Student: The target is an ABM domain-containing protein from Pseudomonas, and the site mixes greasy helix and strand surfaces with acidic side chains. How can a nanobody cover the first without stranding the second away from water?

Tutor: We can compare mutants one by one. Every structure and binding outcome here is computed, with no experiment behind it.

Student: The target sequence is: MAIRRPLEHQLLIQSRPGHEAALAELLDRLISAAHQLPGCQSYEVQLPATTSDVWRLRGRWADSASLEAYLELPEQHLLGEIFERHALSLQACIDEAPSLGHTYREAS

The starting nanobody is: QVQLQESGGGLVQPGGSLRLSCAASGSISRFFSVGWYRQPPGKQREWVATIFYFGFIQYADSVKGRFAISRDNAKNTVYLQMNDLKPEDTAVYYCNAENMRRESWGQGTQVTVSS

Predicted starting complex, target first:
Amino acid sequence: MAIRRPLEHQLLIQSRPGHEAALAELLDRLISAAHQLPGCQSYEVQLPATTSDVWRLRGRWADSASLEAYLELPEQHLLGEIFERHALSLQACIDEAPSLGHTYREAS
Amino acid sequence: QVQLQESGGGLVQPGGSLRLSCAASGSISRFFSVGWYRQPPGKQREWVATIFYFGFIQYADSVKGRFAISRDNAKNTVYLQMNDLKPEDTAVYYCNAENMRRESWGQGTQVTVSS
């Protein structure tokens, strides 16, 4: 059986207080560009809970080549603007196989 | 996990140039950031420069205008071009690559700027 093994990419962004609208706008542009790529299976943002300032982005990519195309998008520069001007911190897991607390399964 | 190997260090006169390379055993686009650190003789390791996977670059004040970090994803290599070298640039230079859960360090390459 041929099995596709999606790759997951995650970003954690701690927003500066009051910068949520600017952050959302820049992220929307990056996510819109990601969705245009053929291998993008999903790319979503989980907004912070009321008592949190942490944004989580999760992208799923059909294969390694698809993830590489995303990493080479010109829109990646928007993360630089976010990091410099709108975030207190930024962390990522770029090419993570399934790990603890994260699940995916092919339909069987 | 990913192994890093620095090269390009050596002995150079003040005002000279060197280019350091950090070759990775895997795709460098899979790191959140790749950076250069240095440890001068008898001193603590200090940050030099970082390139983030989204292309953003930062430098320590002491090297701005003289050093340039770059990457070549096809060769899985990050470079540090060092120009106008000074005796205070003498150090072991280390490459560091990191993501949210892990980081890797190279073994280091010696740079000596003779006064």

Numbering runs sequentially along each chain, and the baseline is the best design so far. Is predicted binding gained or reduced with the binder's Phe52 to Tyr and Phe54 to Tyr together?

Tutor: Greatly reduced. In CDR2, Phe52 rests on target Phe83, while Phe54 lies against target Gln76, Leu79, Gly80, Phe83 and Leu90. The mutant has no reliable pose. Hydroxyls may be costly on this mostly nonpolar surface, but we can't separate the two substitutions.

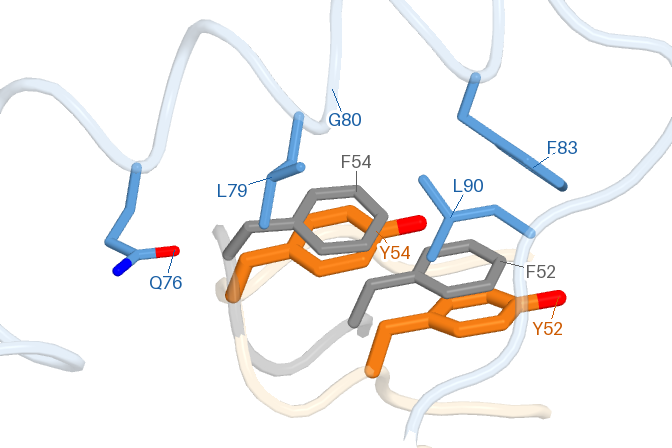
Phe52 to Tyr and Phe54 to Tyr near target Leu79, Phe83 and Leu90, with old side chains gray, new ones orange and target residues blue. In every panel, a dashed line is a polar contact in that particular model; the text follows the consensus of the predictions, so the two can differ.

Student: Is Phe52 to Met alone predicted to bind worse than the baseline?

Tutor: Yes, worse. Methionine still meets target Phe83, though a flexible chain may fit it less well than a flat ring.

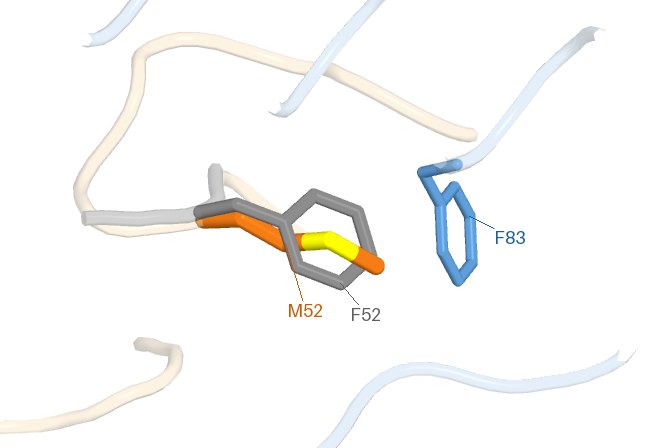
Phe52 to Met beside target Phe83.

Student: Would you expect Ile28 to Lys, in CDR1, to loosen the hold?

Tutor: Yes, the predicted hold loosens. Ile28 has no stable contact, and lysine only grazes target Asp95, forming no salt bridge. The binder's Arg30 gains contact with target Leu71 but loses its hydrogen bond to target Ser64, and the binder's Arg101 leaves target Cys93. The cost may therefore be indirect.

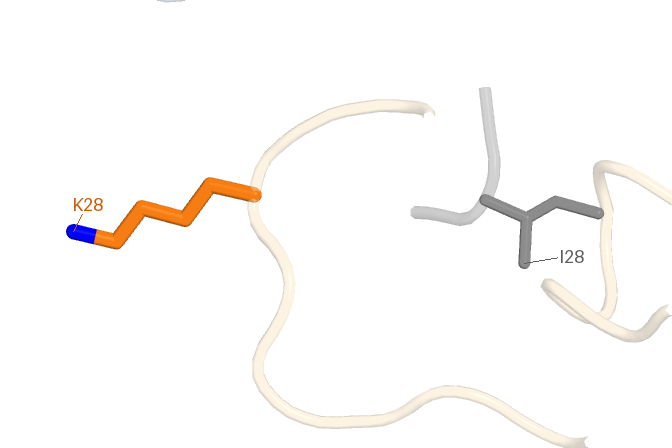
Ile28 to Lys, with the old binder laid onto the new pose and no target residue close enough to draw.

Student: Does Ser29 to Ile, next door, strengthen binding?

Tutor: Yes, in the prediction, and this becomes the baseline. Serine's hydrogen bond to target Glu68 disappears, and isoleucine makes no lasting contact itself. But the pose shifts: the binder's Ile28 settles on target Met1 and Ile3, and its Arg30 trades target Ser64 for a hydrogen bond to the backbone of Leu71. The binder's Phe32 leaves target Leu90 and Gln91. The gain seems to come from repositioning the loop.

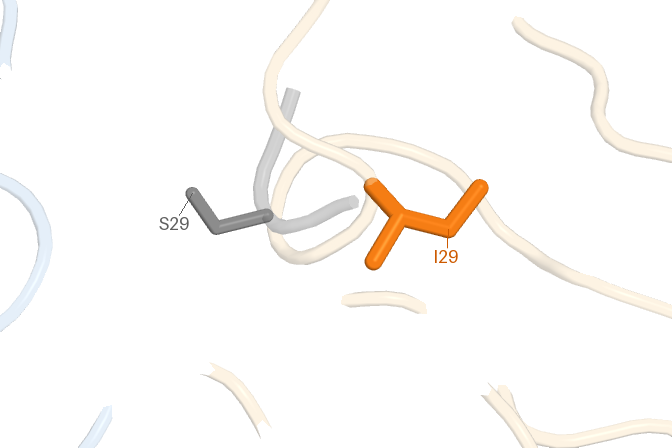
Ser29 to Ile, with the old binder laid onto the new pose and no target residue close enough to draw.

Student: Is binding gained or reduced with Ile28 to Ser plus Phe54 to Leu?

Tutor: Sharply reduced, by prediction, and no dependable pose emerges. Ile28 covers target Met1 and Ile3, and Phe54 now sits on target Leu79. Both substitutions remove nonpolar surface, so either could be responsible.

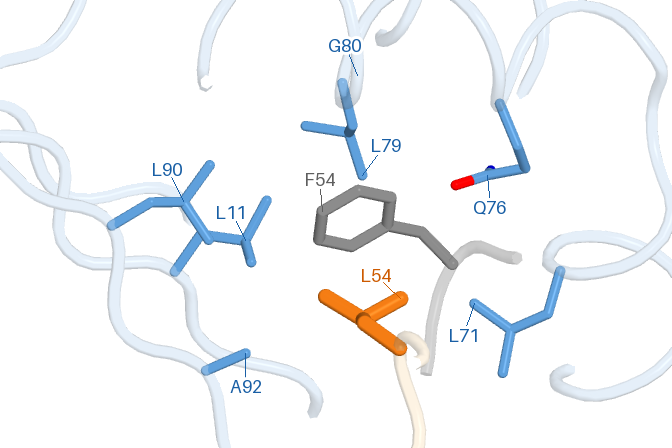
Phe54 to Leu among target Leu71, Gln76, Leu79 and Leu90.

Student: With Ile29 in place, is Phe52 to Met worse than the baseline?

Tutor: No, they're predicted to be comparable, and the baseline stays. Methionine only brushes target Phe83, where the ring sat against it. Perhaps that contact matters less in the shifted pose.

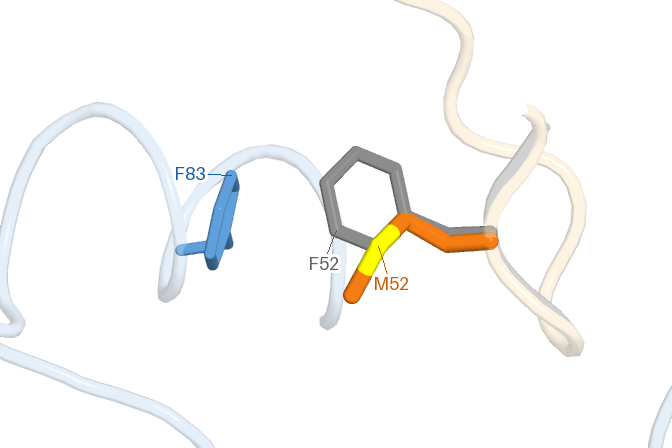
Phe52 to Met, on the Ile29 baseline, beside target Phe83.

Student: Would you expect Asn99 to Leu, in CDR3, to loosen the hold?

Tutor: Yes, the modelled hold loosens greatly. Asn99 lies against target Cys93, on a strand, and with leucine the complex can't be placed with confidence. That contact alone doesn't explain it; the polar amide may help shape the loop.

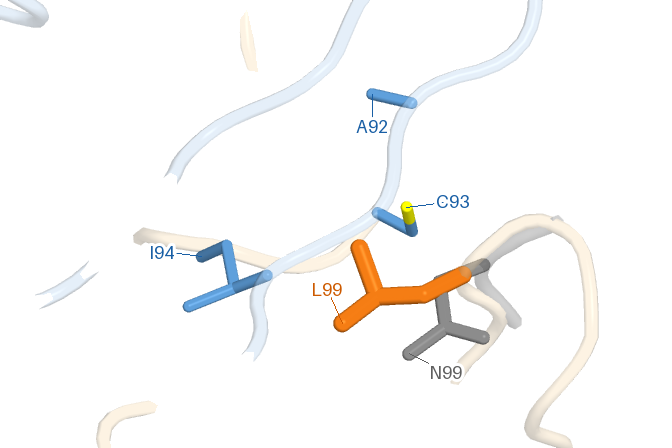
Asn99 to Leu near target Ala92, Cys93 and Ile94.

Student: Do Gln58 to Phe and Arg101 to Asn together strengthen binding?

Tutor: No, predicted binding gets much weaker, with no trustworthy pose. Gln58, in CDR2, hardly reaches target Phe83. Arg101, in CDR3, touches target Cys93 and forms a salt bridge with Asp95. Asparagine lacks that reach and charge, but the new ring at 58 could also be at fault.

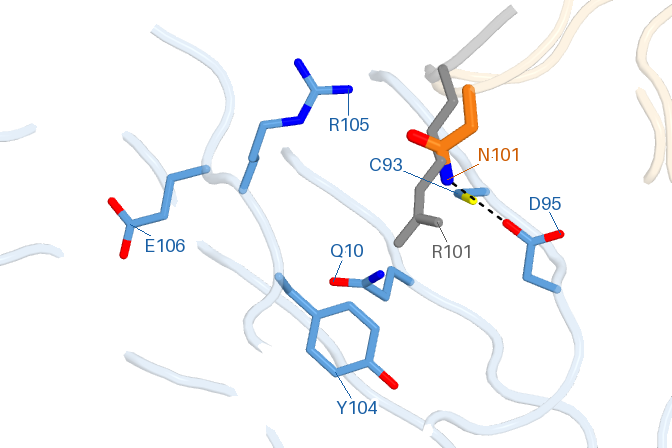
Arg101 to Asn near target Gln10, Cys93 and Asp95.

Student: Is binding gained or reduced with Phe56 to Gln, in CDR2?

Tutor: Reduced, in the model. Phe56 covers target Gly80, Phe83 and Glu84 along a helix. Glutamine keeps only Glu84, and hydrogen bonds to it. Although the binder's Phe54 picks up target Phe83, an exposed hydrogen bond apparently doesn't repay the lost nonpolar cover.

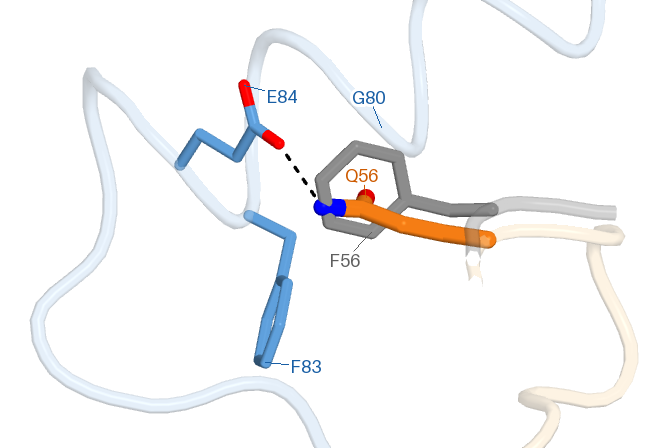
Phe56 to Gln beside target Gly80, Phe83 and Glu84.

Student: Is Phe54 to Arg worse than the baseline?

Tutor: Yes, it's predicted to be far worse. The ring's contact with target Leu79 gives way to no convincing pose at all. Burying a charge among nonpolar side chains is probably too expensive.

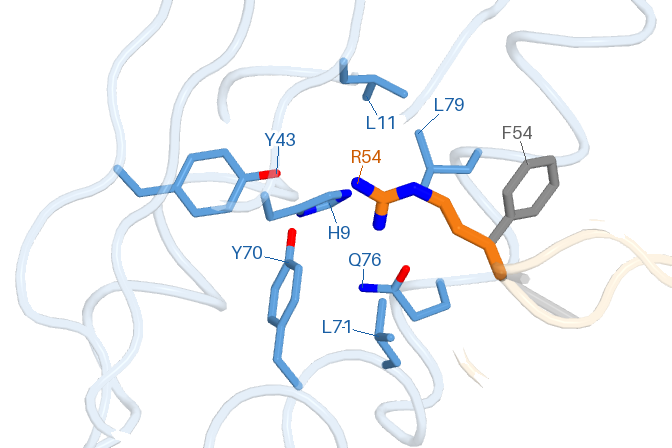
Phe54 to Arg, laid onto the earlier design's pose, near target Leu11, Leu71, Gln76 and Leu79.

Student: Would you expect Phe56 to Leu to loosen the hold?

Tutor: No, the computed hold tightens, and Leu56 joins the baseline. Leucine lets go of target Gly80 but keeps Phe83 and Glu84. The binder's Phe54 reaches target Phe83 and its Arg102 forms a salt bridge with target Asp95, though its Tyr53 loses target Ile94. Unlike glutamine, leucine stays on Phe83, suggesting that this position needs nonpolar character but no ring.

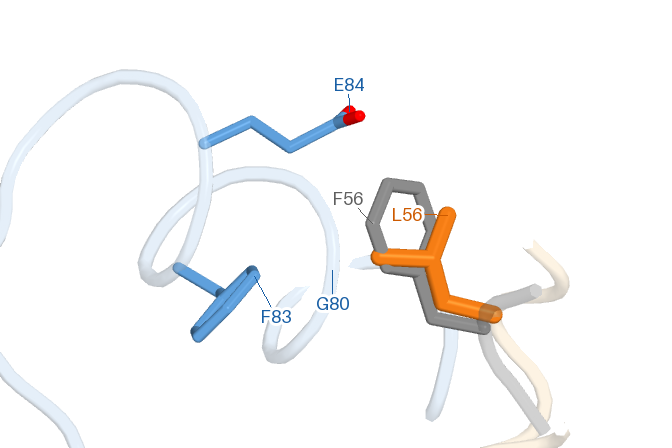
Phe56 to Leu beside target Gly80, Phe83 and Glu84.

Student: Does the same substitution in CDR1, Phe31 to Leu, strengthen binding?

Tutor: No, modelled binding gets far weaker. Phe31 spans target Leu7, Ser64, Leu67, Glu68, Leu71 and Ile94, whereas leucine reaches only Ile94. The pose moves, costing the binder's Ile28 its contacts and its Arg102 the salt bridge. Leucine seems too small to bridge helix and strand.

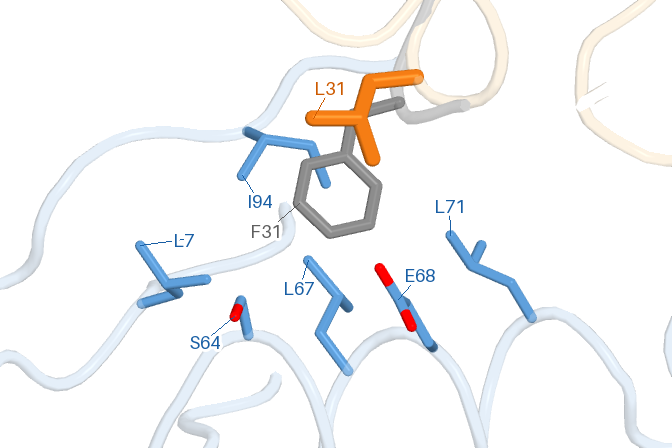
Phe31 to Leu among target Leu7, Leu67, Glu68, Leu71 and Ile94.

Student: Is binding gained or reduced with Ser27 to Met plus Phe31 to Met?

Tutor: Heavily reduced, by prediction. Position 27 swaps a glancing touch on target Met1 for one on Glu96. Met31 meets target Leu71, Ile94 and Glu96 but loses the others, and the pose again shifts, pulling the binder's Ile28 away. The resemblance to Leu31 points to the missing ring, though Met27 may contribute.

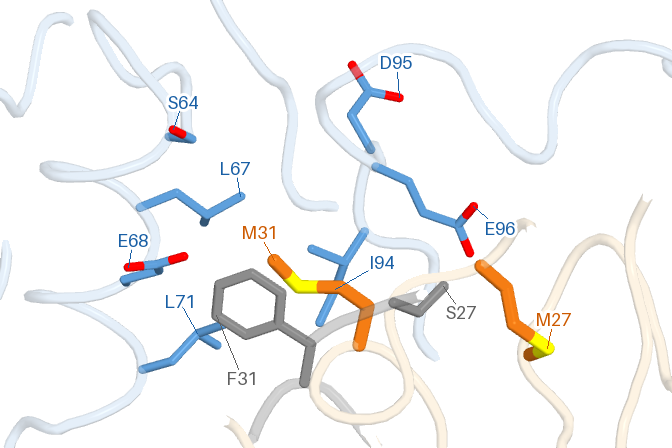
Ser27 to Met and Phe31 to Met near target Leu67, Leu71, Ile94 and Glu96.

Student: Is Phe54 to Tyr, on its own, worse than the baseline?

Tutor: Yes, far worse in the prediction. Tyrosine keeps target Leu79 and Gly80 but loses Phe83, and the binder's Phe31 slips off target Glu68. The hydroxyl finds no hydrogen bond with the target and may push the ring out of place.

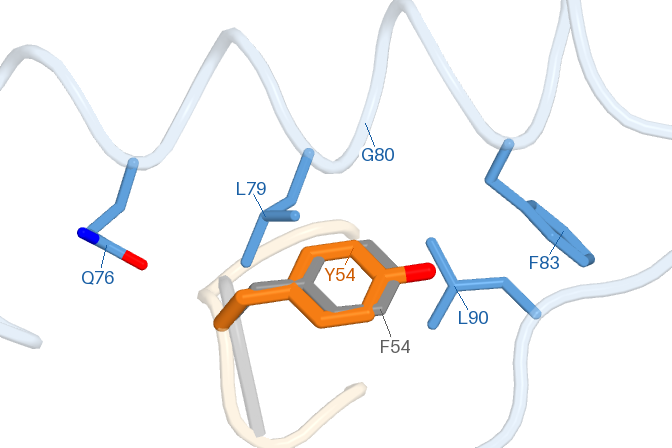
Phe54 to Tyr among target Leu79, Gly80, Phe83 and Leu90.

Student: Would you expect Phe31 to Tyr with Arg101 to Tyr to loosen the hold?

Tutor: No, the predicted hold tightens, and both enter the baseline. Tyr31 loses target Leu7 and Ser64 but keeps Leu67, Leu71 and Ile94, and hydrogen bonds to Glu68. Tyr101 gives up the salt bridge to target Asp95, keeps Cys93, adds Ala97, Pro98 and His102, and hydrogen bonds to Gln10. The binder's Tyr53 also trades target His9 for Leu11 and Ile94. Each new ring has both a surface and a polar partner, but neither substitution can be credited alone.

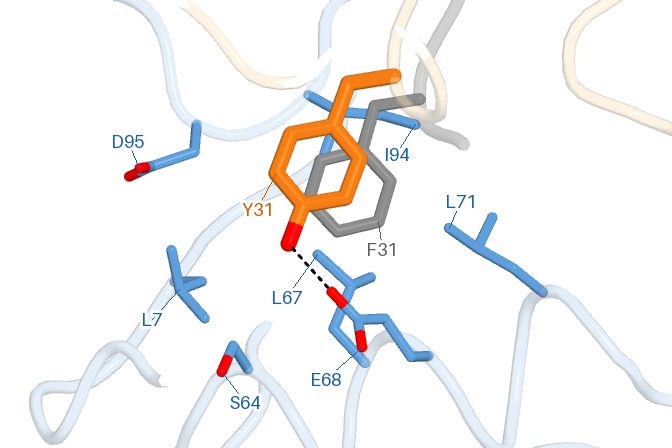
Phe31 to Tyr among target Leu67, Glu68, Leu71 and Ile94.

Student: Does Tyr53 to Ser, in CDR2, strengthen binding?

Tutor: No, expected binding is far weaker, and the pose becomes uncertain. Tyr53 nestles among target Leu11, Leu71, Ala92 and Ile94. Serine keeps a hydroxyl but presumably leaves that nonpolar space empty.

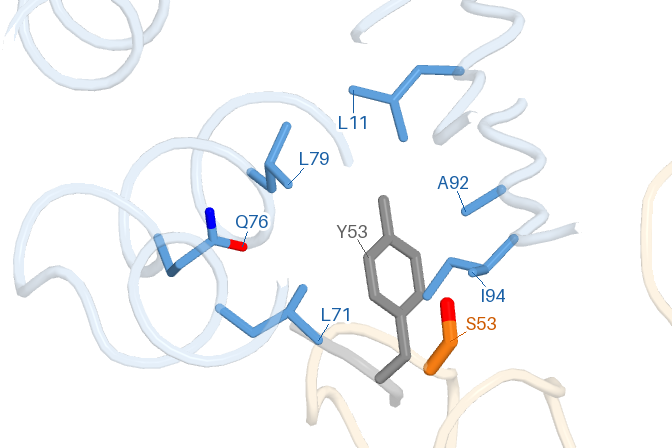
Tyr53 to Ser among target Leu11, Leu71, Ala92 and Ile94.

Student: Which design is best overall?

Tutor: The one carrying Ser29 to Ile, Phe31 to Tyr, Phe56 to Leu and Arg101 to Tyr. It is predicted to bind far better than the start, with a confidently modelled interface.

Its sequence is: QVQLQESGGGLVQPGGSLRLSCAASGSIIRYFSVGWYRQPPGKQREWVATIFYFGLIQYADSVKGRFAISRDNAKNTVYLQMNDLKPEDTAVYYCNAENMYRESWGQGTQVTVSS

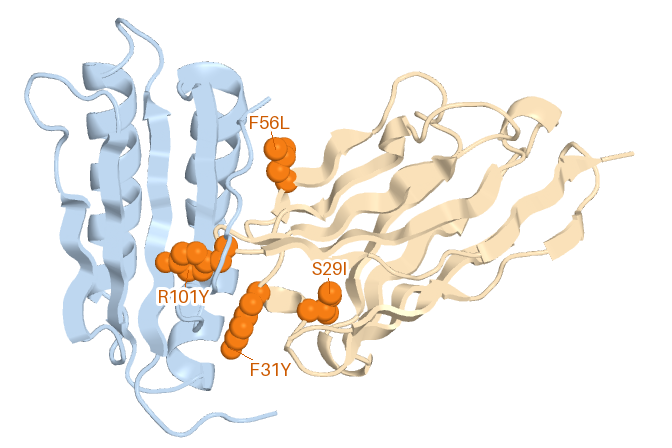
The whole final complex, with the target pale blue, the binder pale orange and side chains that differ from the start as orange spheres.

Student: So what does this target want from a binder?

Tutor: The predictions favor aromatic rings at binder positions 31 and 53, over the patch around target Leu71 and Ile94, and phenylalanine at 54, against target Leu79 and Phe83. Nonpolar side chains at 52 and 56 complete the cover of target Phe83, with leucine preferred at 56. Isoleucine at 29 seems to help indirectly.

In CDR3, Met100 lies across the target's strands and pairs backbones with target Ala92, though it is never varied here. Asn99 is worth keeping, and Tyr101 is favored in company with Tyr31. Around the rim, the binder's Arg30, Glu98 and Arg102 form salt bridges with target Glu72, Arg105 and Glu96 respectively.

The predictions argue against shrinking the rings at 31 or 53, putting a hydroxyl or charge at 54, and trading nonpolar cover at 56 for a hydrogen bond. Polar groups appear to fit best where they find a partner while the greasy surface stays covered.